Side-chain substitutions in an antibody Fv against a PaaI family thioesterase

The target was a PaaI family thioesterase from Oceanospirillaceae: MKIERVSEGEAVLTMPFFEEYAQGAGLMHGGALTALADTAVAMAIKSVLPEGTHFGTIALESRFLSAVRQGWVTAQANVISREGRDLVGHATVFDDQQQPVIEFESRFRVARRQNHQSV

The starting antibody Fv was: VH: EVTLKESGPALVKPTQTLTLTCTFSGFSLSTDRGAVGWIRQPPGKALEWLANIAYDDKKYYNPSLKNRLTISKDTSKNQVVLTMTNMDPVDTATYYCARLKPFTFSVWGQGTMVTVSS VL: DIQMTQSPSSLSASVGDRVTITCLASEDIPFALAWYQQKPGKAPKLLIYAAKILRSGVPSRFSGSGSGTDYTLTISSLQPEDFATYYCQQQFTGIKTFGGGTKVEIK

A model of the two together, with the target as the first chain:
Amino acid sequence: MKIERVSEGEAVLTMPFFEEYAQGAGLMHGGALTALADTAVAMAIKSVLPEGTHFGTIALESRFLSAVRQGWVTAQANVISREGRDLVGHATVFDDQQQPVIEFESRFRVARRQNHQSV
Amino acid sequence: EVTLKESGPALVKPTQTLTLTCTFSGFSLSTDRGAVGWIRQPPGKALEWLANIAYDDKKYYNPSLKNRLTISKDTSKNQVVLTMTNMDPVDTATYYCARLKPFTFSVWGQGTMVTVSS
Amino acid sequence: DIQMTQSPSSLSASVGDRVTITCLASEDIPFALAWYQQKPGKAPKLLIYAAKILRSGVPSRFSGSGSGTDYTLTISSLQPEDFATYYCQQQFTGIKTFGGGTKVEIK
């Protein structure tokens, strides 16, 4: 996965098609596409939180629209809402002909108070 | 380039309904999953948020004004419309529309002054 | 909804001064705060989001700090173009709340 852009609640990531990770029919694995979308949303969320903020996924949904046969894919993610410590992000994954292949949404919760007091 | 412009009447009589239209360009509610909000500012006073609407028709209203406000969108025209009922002279203000992204008003229109008087 | 108390309501400062403006939330809003600058007759302009993150193109003399309920905007060395009114806004809920504003004047 390669990060192309991350700023102001937006993230763009790319990933090439690798035959080693293809399904038996020569299609890109749905789990890899979902992982790209999830990573893109997480990066978008990080861009609107102070550095060092911990947050975790509390729900996600991936809707598969079409298959990827070759080339590369692009995930475009945005933070779309916040309610308290819960943030919602959305991503669309596009093939190299700019056709949507996944619609992805996830909800994240920002930790109330993080971790260590050692320093 | 993202731009927004407010349009509507400059003068409204007490008790009338105000209708304001925000026309924007440089982003789309559908393809960019965008959102637009309305903020007003009485002369010499603080900013007051009114309402916002997102691409999926999710709406939020200022609780103190919710019974007077309706927000709607026309995605194909890149327009968002605010109506405010039962106008009063205290509602005299500059009315702004702005792009909400993600939770902040990132780009603002120039504003339109609305005067409420007999 | 969350109340935002901004102080001072106005201040006078000279070019080169360090200026601080505070914003107090009625409940915990961990870093969910934005700062805006507004010049007379103009629309507000976003400076800082997520309490601490400068928007692209904003001069580095502006900084945001704070946590929980207490937040501060600092201008490290005031410039002539910084004389304006500044507003905070909570980003924590779907209901948006602005502070009352702080007018920064030259004198």

All structures and binding outcomes described here came from computation, and none from experiment. Antibody residues carry the prefix H: (heavy chain) or L: (light chain) and are numbered sequentially along each chain. Residues without a prefix belong to the target.

The site centered on the target strand from Asn78 to Glu83 and the loop after it. Val48, Pro50, Val79 and Ile80 offered nonpolar surface, while Glu8, Glu10, Glu83 and Glu103 supplied negative charge, and Arg82, Arg85 and Arg113 positive charge. In the starting complex, H:Arg33, H:Lys101 and L:Arg55 formed salt bridges with Glu103, Glu10 and Glu8, respectively. Each step was built on and compared with the working design, the highest-ranked variant up to that point.

Step 1. The substitutions were H:Phe103 to Leu in CDR-H3 and L:Pro30 to Asp in CDR-L1. The phenylalanine had rested against Val79, Ser81, Arg82 and Leu87, while the proline only grazed Arg82. Predicted affinity rose sharply, and this variant became the working design. H:Leu103 kept all those contacts except Leu87, and L:Asp30 formed salt bridges with Arg82 and Arg113. Nearby, L:Phe31 settled against Arg113 and L:Phe92 against Arg82. Placing a carboxylate beside two arginines plausibly helped, although its effect could not be separated from the leucine's.

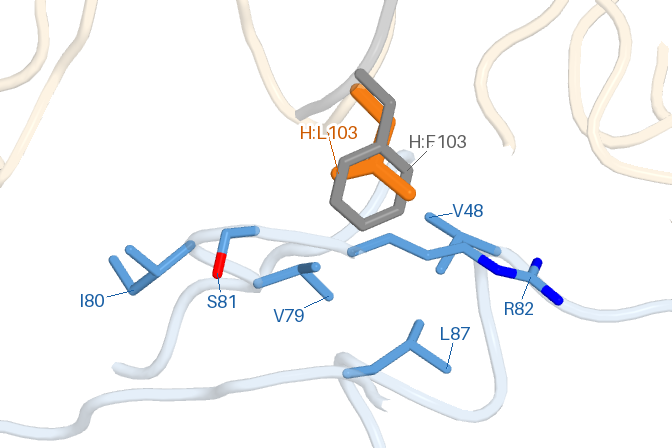
H:Phe103 to Leu beside Val79, Ser81, Arg82 and Leu87, with the old side chain gray, the new one orange and target residues blue. Here and below, any dashes link polar atoms that lie close in one sampled model; some don't hold up in repeat predictions, and the text doesn't count them.

Step 2. L:Asp30 to Phe was paired with L:Gln91 to Asn in CDR-L3. The aspartate had bridged Arg82 and Arg113, and the glutamine had scarcely reached Arg82. Predicted affinity was about the same, so neither substitution was kept. L:Phe30 lay against Arg85 and made a backbone hydrogen bond with Arg82, while L:Asn91 remained marginal. L:Ala32 gained contact with Arg82, and L:Phe31 lost Arg113. The new contacts may have compensated for the missing salt bridges.

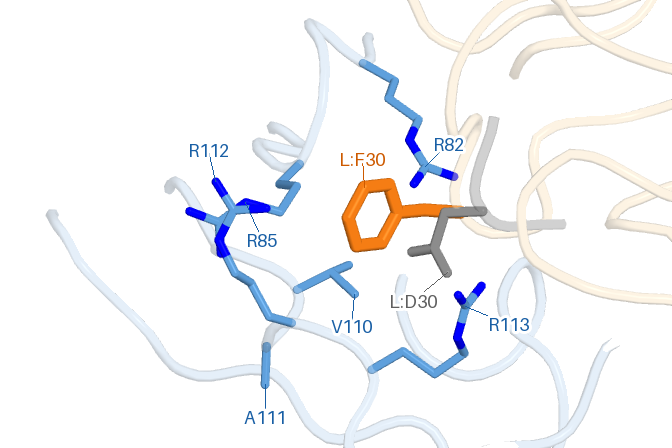
L:Asp30 to Phe, with Arg82, Arg85 and Arg113.

Step 3. CDR-L1 received L:Asp28 to Asn and L:Ala32 to Ser. The aspartate had no lasting target contact, and the alanine just brushed Arg82. The variant was predicted to bind more weakly and was set aside. The contacts did not explain this, since L:Ser32 gained a hydrogen bond to Arg82 and H:Arg33 gained one to Thr92. Removing a negative charge from a loop facing arginines may have reduced longer-range attraction.

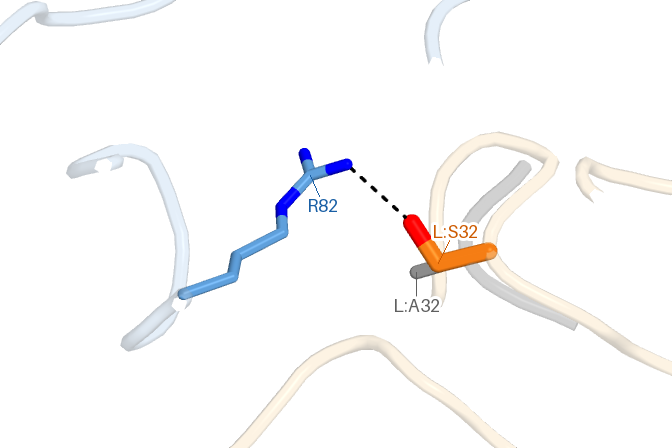
L:Ala32 to Ser, with Arg82.

Step 4. This step combined H:Lys101 to His in CDR-H3 with L:Phe92 to Trp in CDR-L3. The lysine had a salt bridge with Glu10 and a hydrogen bond to Asn78, and the phenylalanine covered Arg82 and Gly84. The variant ranked about level, leaving the working design unchanged. H:His101 hydrogen-bonded to Glu10. L:Trp92 preserved the backbone hydrogen bond with Gly84 and extended to Arg85, but L:Asp30 lost its bridge to Arg82. Broader packing perhaps balanced the loss of charge pairs.

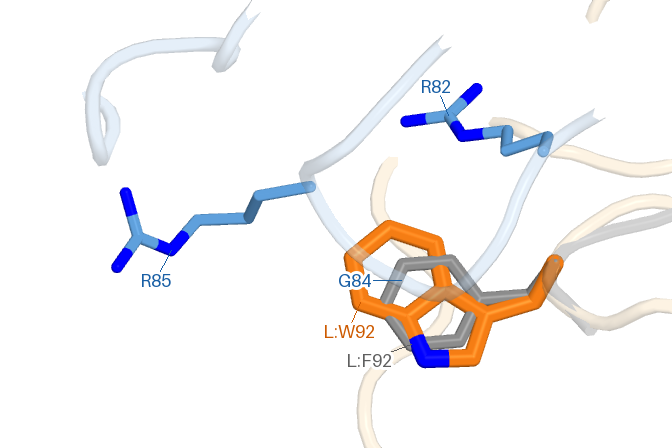
L:Phe92 to Trp, with Arg82, Gly84 and Arg85.

Step 5. The heavy chain took H:Ala54 to Tyr in CDR-H2 and H:Pro102 to Gly in CDR-H3. The alanine had no consistent partner, whereas the proline sat against Glu8, Gly9 and Val79. Predicted affinity increased, and both substitutions were carried forward. H:Tyr54 reached Ile80, while H:Gly102 gave up most of the proline's contact and H:Tyr60 lost a hydrogen bond to Glu83. Covering an isoleucine with an aromatic ring could have outweighed those losses, though a more flexible CDR-H3 might also have contributed.

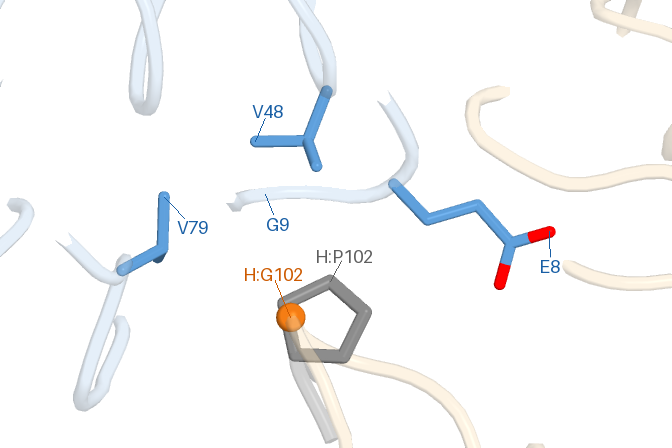
H:Pro102 to Gly, with Glu8, Gly9, Val48 and Val79.

Step 6. In CDR-L2, L:Ala50 to Leu accompanied L:Arg55 to Thr. The alanine had lightly touched Val48 and Leu49, and the arginine had lain along Glu8 in a salt bridge. Predicted affinity fell, and the pair was dropped. L:Leu50 made fuller contact with both nonpolar residues, but L:Thr55 hardly reached Glu8. The added hydrophobic contact probably failed to repay the lost charge pair.

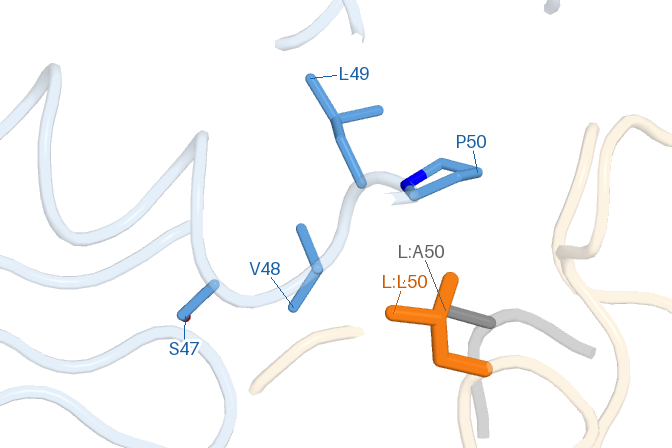
L:Ala50 to Leu, with Ser47, Val48, Leu49 and Pro50.

Step 7. The substitutions were L:Phe31 to Ile in CDR-L1 and L:Gly94 to Pro in CDR-L3. The phenylalanine had spanned Pro50 and Arg113, and the glycine backbone had hydrogen-bonded to Glu83. Predicted affinity was far lower, so the working design stood. L:Ile31 retained only Pro50, and L:Pro94 touched Glu83 without the hydrogen bond. Proline has no backbone NH to donate, and isoleucine has no flat ring to lay against an arginine, so either change could have been costly.

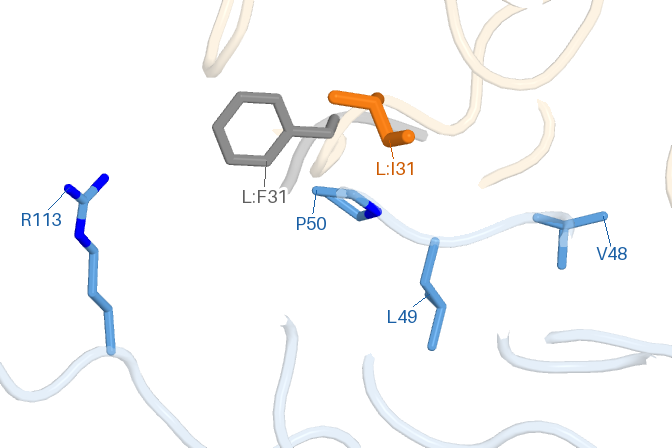
L:Phe31 to Ile, with Pro50 and Arg113.

Step 8. H:Gly102 to Phe was tried with L:Phe92 to Ser. The glycine had skimmed Glu8, Gly9 and Val79, while the phenylalanine leaned on Arg82 and Gly84. This variant ranked lower and was not retained. H:Phe102 met Glu8, but L:Arg55 lost its packing there. L:Ser92 kept only the backbone hydrogen bond with Gly84. Uncovering Arg82 was a likely cost, and crowding around Glu8 a possible one.

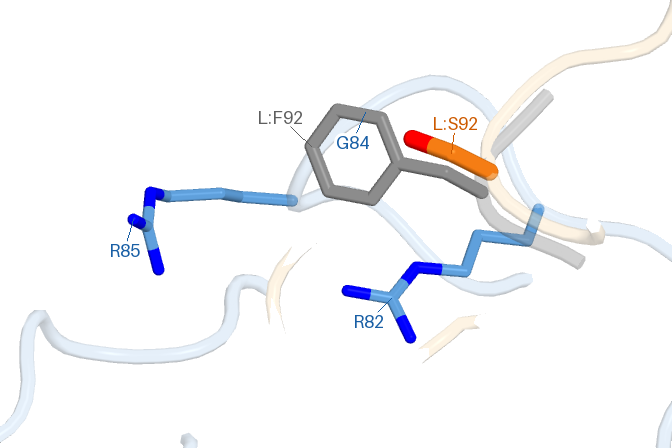
L:Phe92 to Ser, with Arg82, Gly84 and Arg85.

Step 9. H:Leu103 to Gln came with L:Thr93 to Arg in CDR-L3. The leucine had contacted Val79, Ser81 and Arg82, and the threonine had only faint contact with Arg82, Glu83 and Gly84. Predicted affinity decreased, and neither was adopted. H:Gln103 hydrogen-bonded to the Ile80 backbone but lost Val79, while L:Arg93 formed a salt bridge with Glu83. The new polar bonds may not have covered the cost of shedding water and losing nonpolar contact.

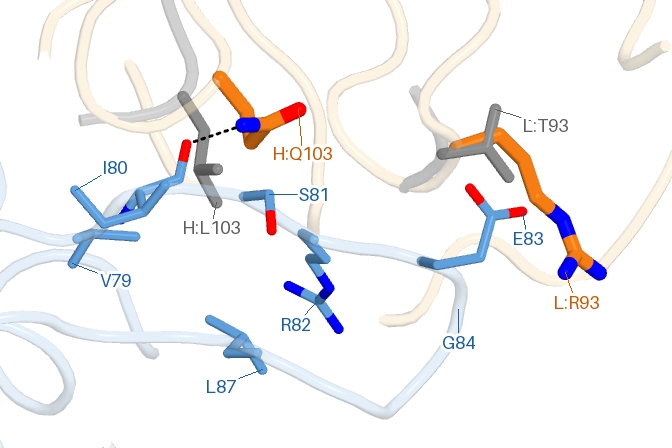
H:Leu103 to Gln and L:Thr93 to Arg, with the stretch from Val79 to Gly84.

Step 10. The light chain received L:Asp30 to His and L:Phe92 to Asn. In the working design, the aspartate paired with Arg82, Arg85 and Arg113, and the phenylalanine covered Arg82 and Gly84. The variant was predicted to bind more weakly and was discarded. L:His30 touched Arg85 and made a backbone hydrogen bond with Arg82, and L:Asn92 traded packing for a hydrogen bond to Arg82. A similar rearrangement around L:Phe30 had been tolerated in step 2, making the missing L:Phe92 ring the likelier cause.

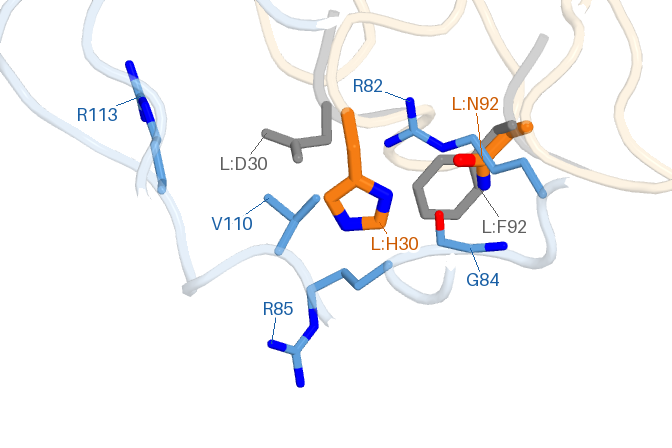
L:Asp30 to His and L:Phe92 to Asn, with Arg82, Gly84, Arg85 and Arg113.

Step 11. CDR-L3 took L:Gln91 to Asn and L:Gly94 to His. The glutamine had grazed Arg82, and the glycine had offered its backbone hydrogen bond to Glu83. The variant was predicted to bind more tightly and became the working design. L:His94 kept that bond, added a side-chain hydrogen bond and packing with Glu83, and paired its backbone with that of Arg82. L:Thr93 also closed against Glu83. Since L:Asn91 stayed marginal, the histidine seemed the likelier contributor, although it was not tested alone.

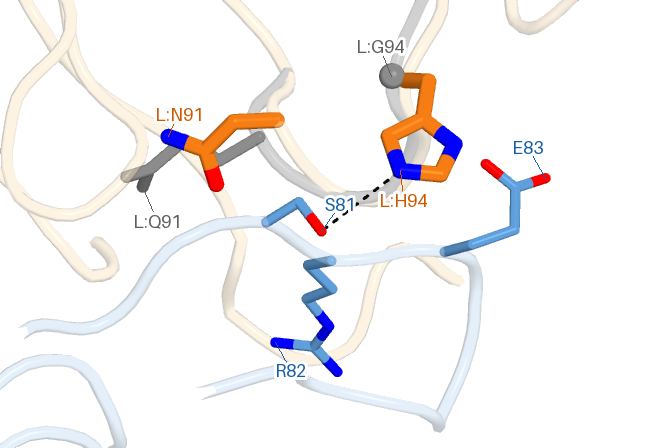
L:Gly94 to His and L:Gln91 to Asn, with Ser81, Arg82 and Glu83.

Step 12. H:Lys101 to Gly was combined with L:His94 to Gln. The lysine had paired with Glu10, and the histidine had engaged Arg82 and Glu83. Predicted affinity hardly moved, and the working design was retained. L:Gln94 held only the backbone bond to Glu83. H:Gly101 left Glu10, but H:Arg99 took over the salt bridge, which may have cushioned the change. Why losing the histidine's extra contacts showed no net cost was unclear.

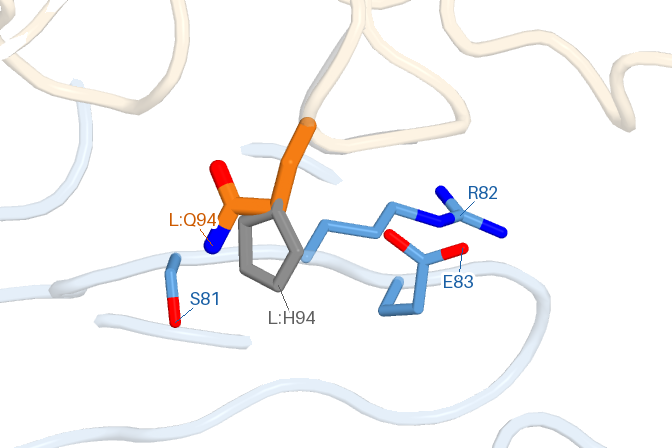
L:His94 to Gln, with Ser81, Arg82 and Glu83.

Step 13. H:Lys101 to Gly was next paired with L:Ala32 to Ser, replacing the partner of Glu10 and a residue at the edge of Arg82. The variant ranked about the same and was not taken forward. H:Arg99 again bridged to Glu10, and L:Ser32 hydrogen-bonded to Arg82. Tolerance of the serine here suggested that the loss in step 3 came from replacing L:Asp28, though the backgrounds differed.

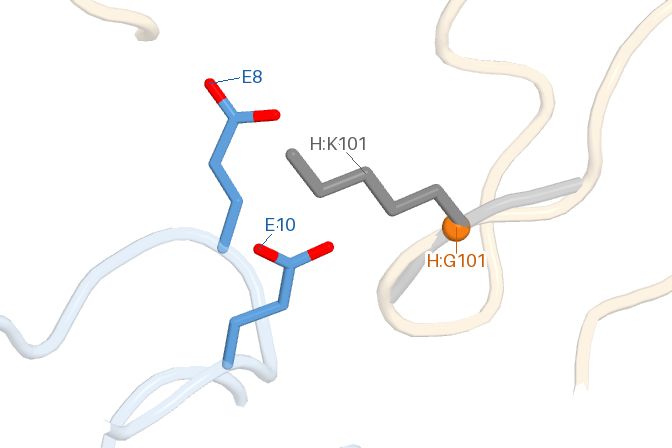
H:Lys101 to Gly, with Glu8 and Glu10.

Step 14. CDR-H2 received H:Tyr54 to Leu and H:Tyr55 to Asn. Both rings had rested on Ile80, and H:Tyr54 also on Ser81. Predicted affinity was essentially unchanged, so the tyrosines stayed. Both replacements made only glancing contact, while H:Asp32 gained a backbone hydrogen bond with Asn78. That bond may have compensated, or the tyrosine may have mattered less in step 5 than its contact implied.

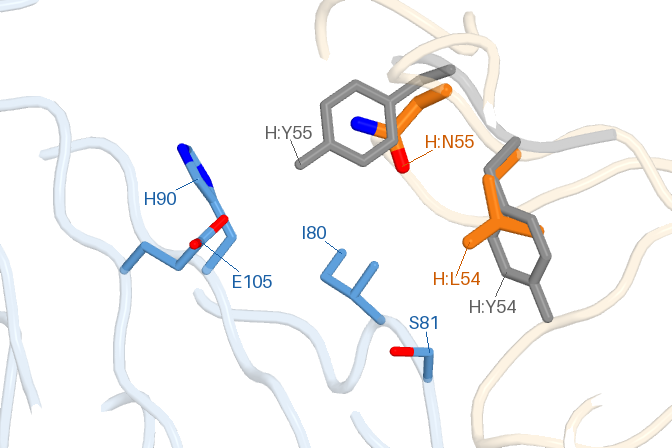
H:Tyr54 to Leu and H:Tyr55 to Asn, with Ile80, Ser81, His90 and Glu105.

The best design overall came from step 11 and ranked far higher than the start. It carried H:Tyr54, H:Gly102, H:Leu103, L:Asp30, L:Asn91 and L:His94, and its interface was predicted with confidence.

Its sequence was: VH: EVTLKESGPALVKPTQTLTLTCTFSGFSLSTDRGAVGWIRQPPGKALEWLANIYYDDKKYYNPSLKNRLTISKDTSKNQVVLTMTNMDPVDTATYYCARLKGLTFSVWGQGTMVTVSS VL: DIQMTQSPSSLSASVGDRVTITCLASEDIDFALAWYQQKPGKAPKLLIYAAKILRSGVPSRFSGSGSGTDYTLTISSLQPEDFATYYCQQNFTHIKTFGGGTKVEIK

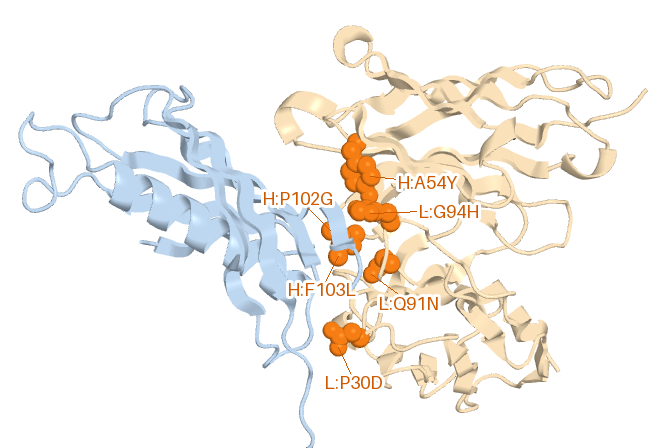
The whole final complex, with the target pale blue, the antibody pale orange and side chains that differ from the start as orange spheres.

Because substitutions came in pairs, the preferences of single positions remained inferences. Around Arg82 and Arg113, the predictions favored aromatic rings at L:31 and L:92 and acidic residues at L:28 and L:30, although L:Phe30 was tolerated. Along the central strand, they favored a nonpolar leucine at H:103 against Val79 and a residue at L:94 able to hydrogen-bond to Glu83 through its backbone, with histidine making the fullest contact. They also favored positive partners for the outlying glutamates: L:Arg55 for Glu8, and H:Lys101 or H:Arg99 for Glu10. H:Arg33 paired with Glu103 but was never varied, while the tyrosines over Ile80 appeared replaceable. The changes to avoid, by these predictions, were proline at L:94 together with loss of the L:31 ring, small polar residues at L:92 or L:55, and trading nonpolar packing for a hydrogen bond at H:103.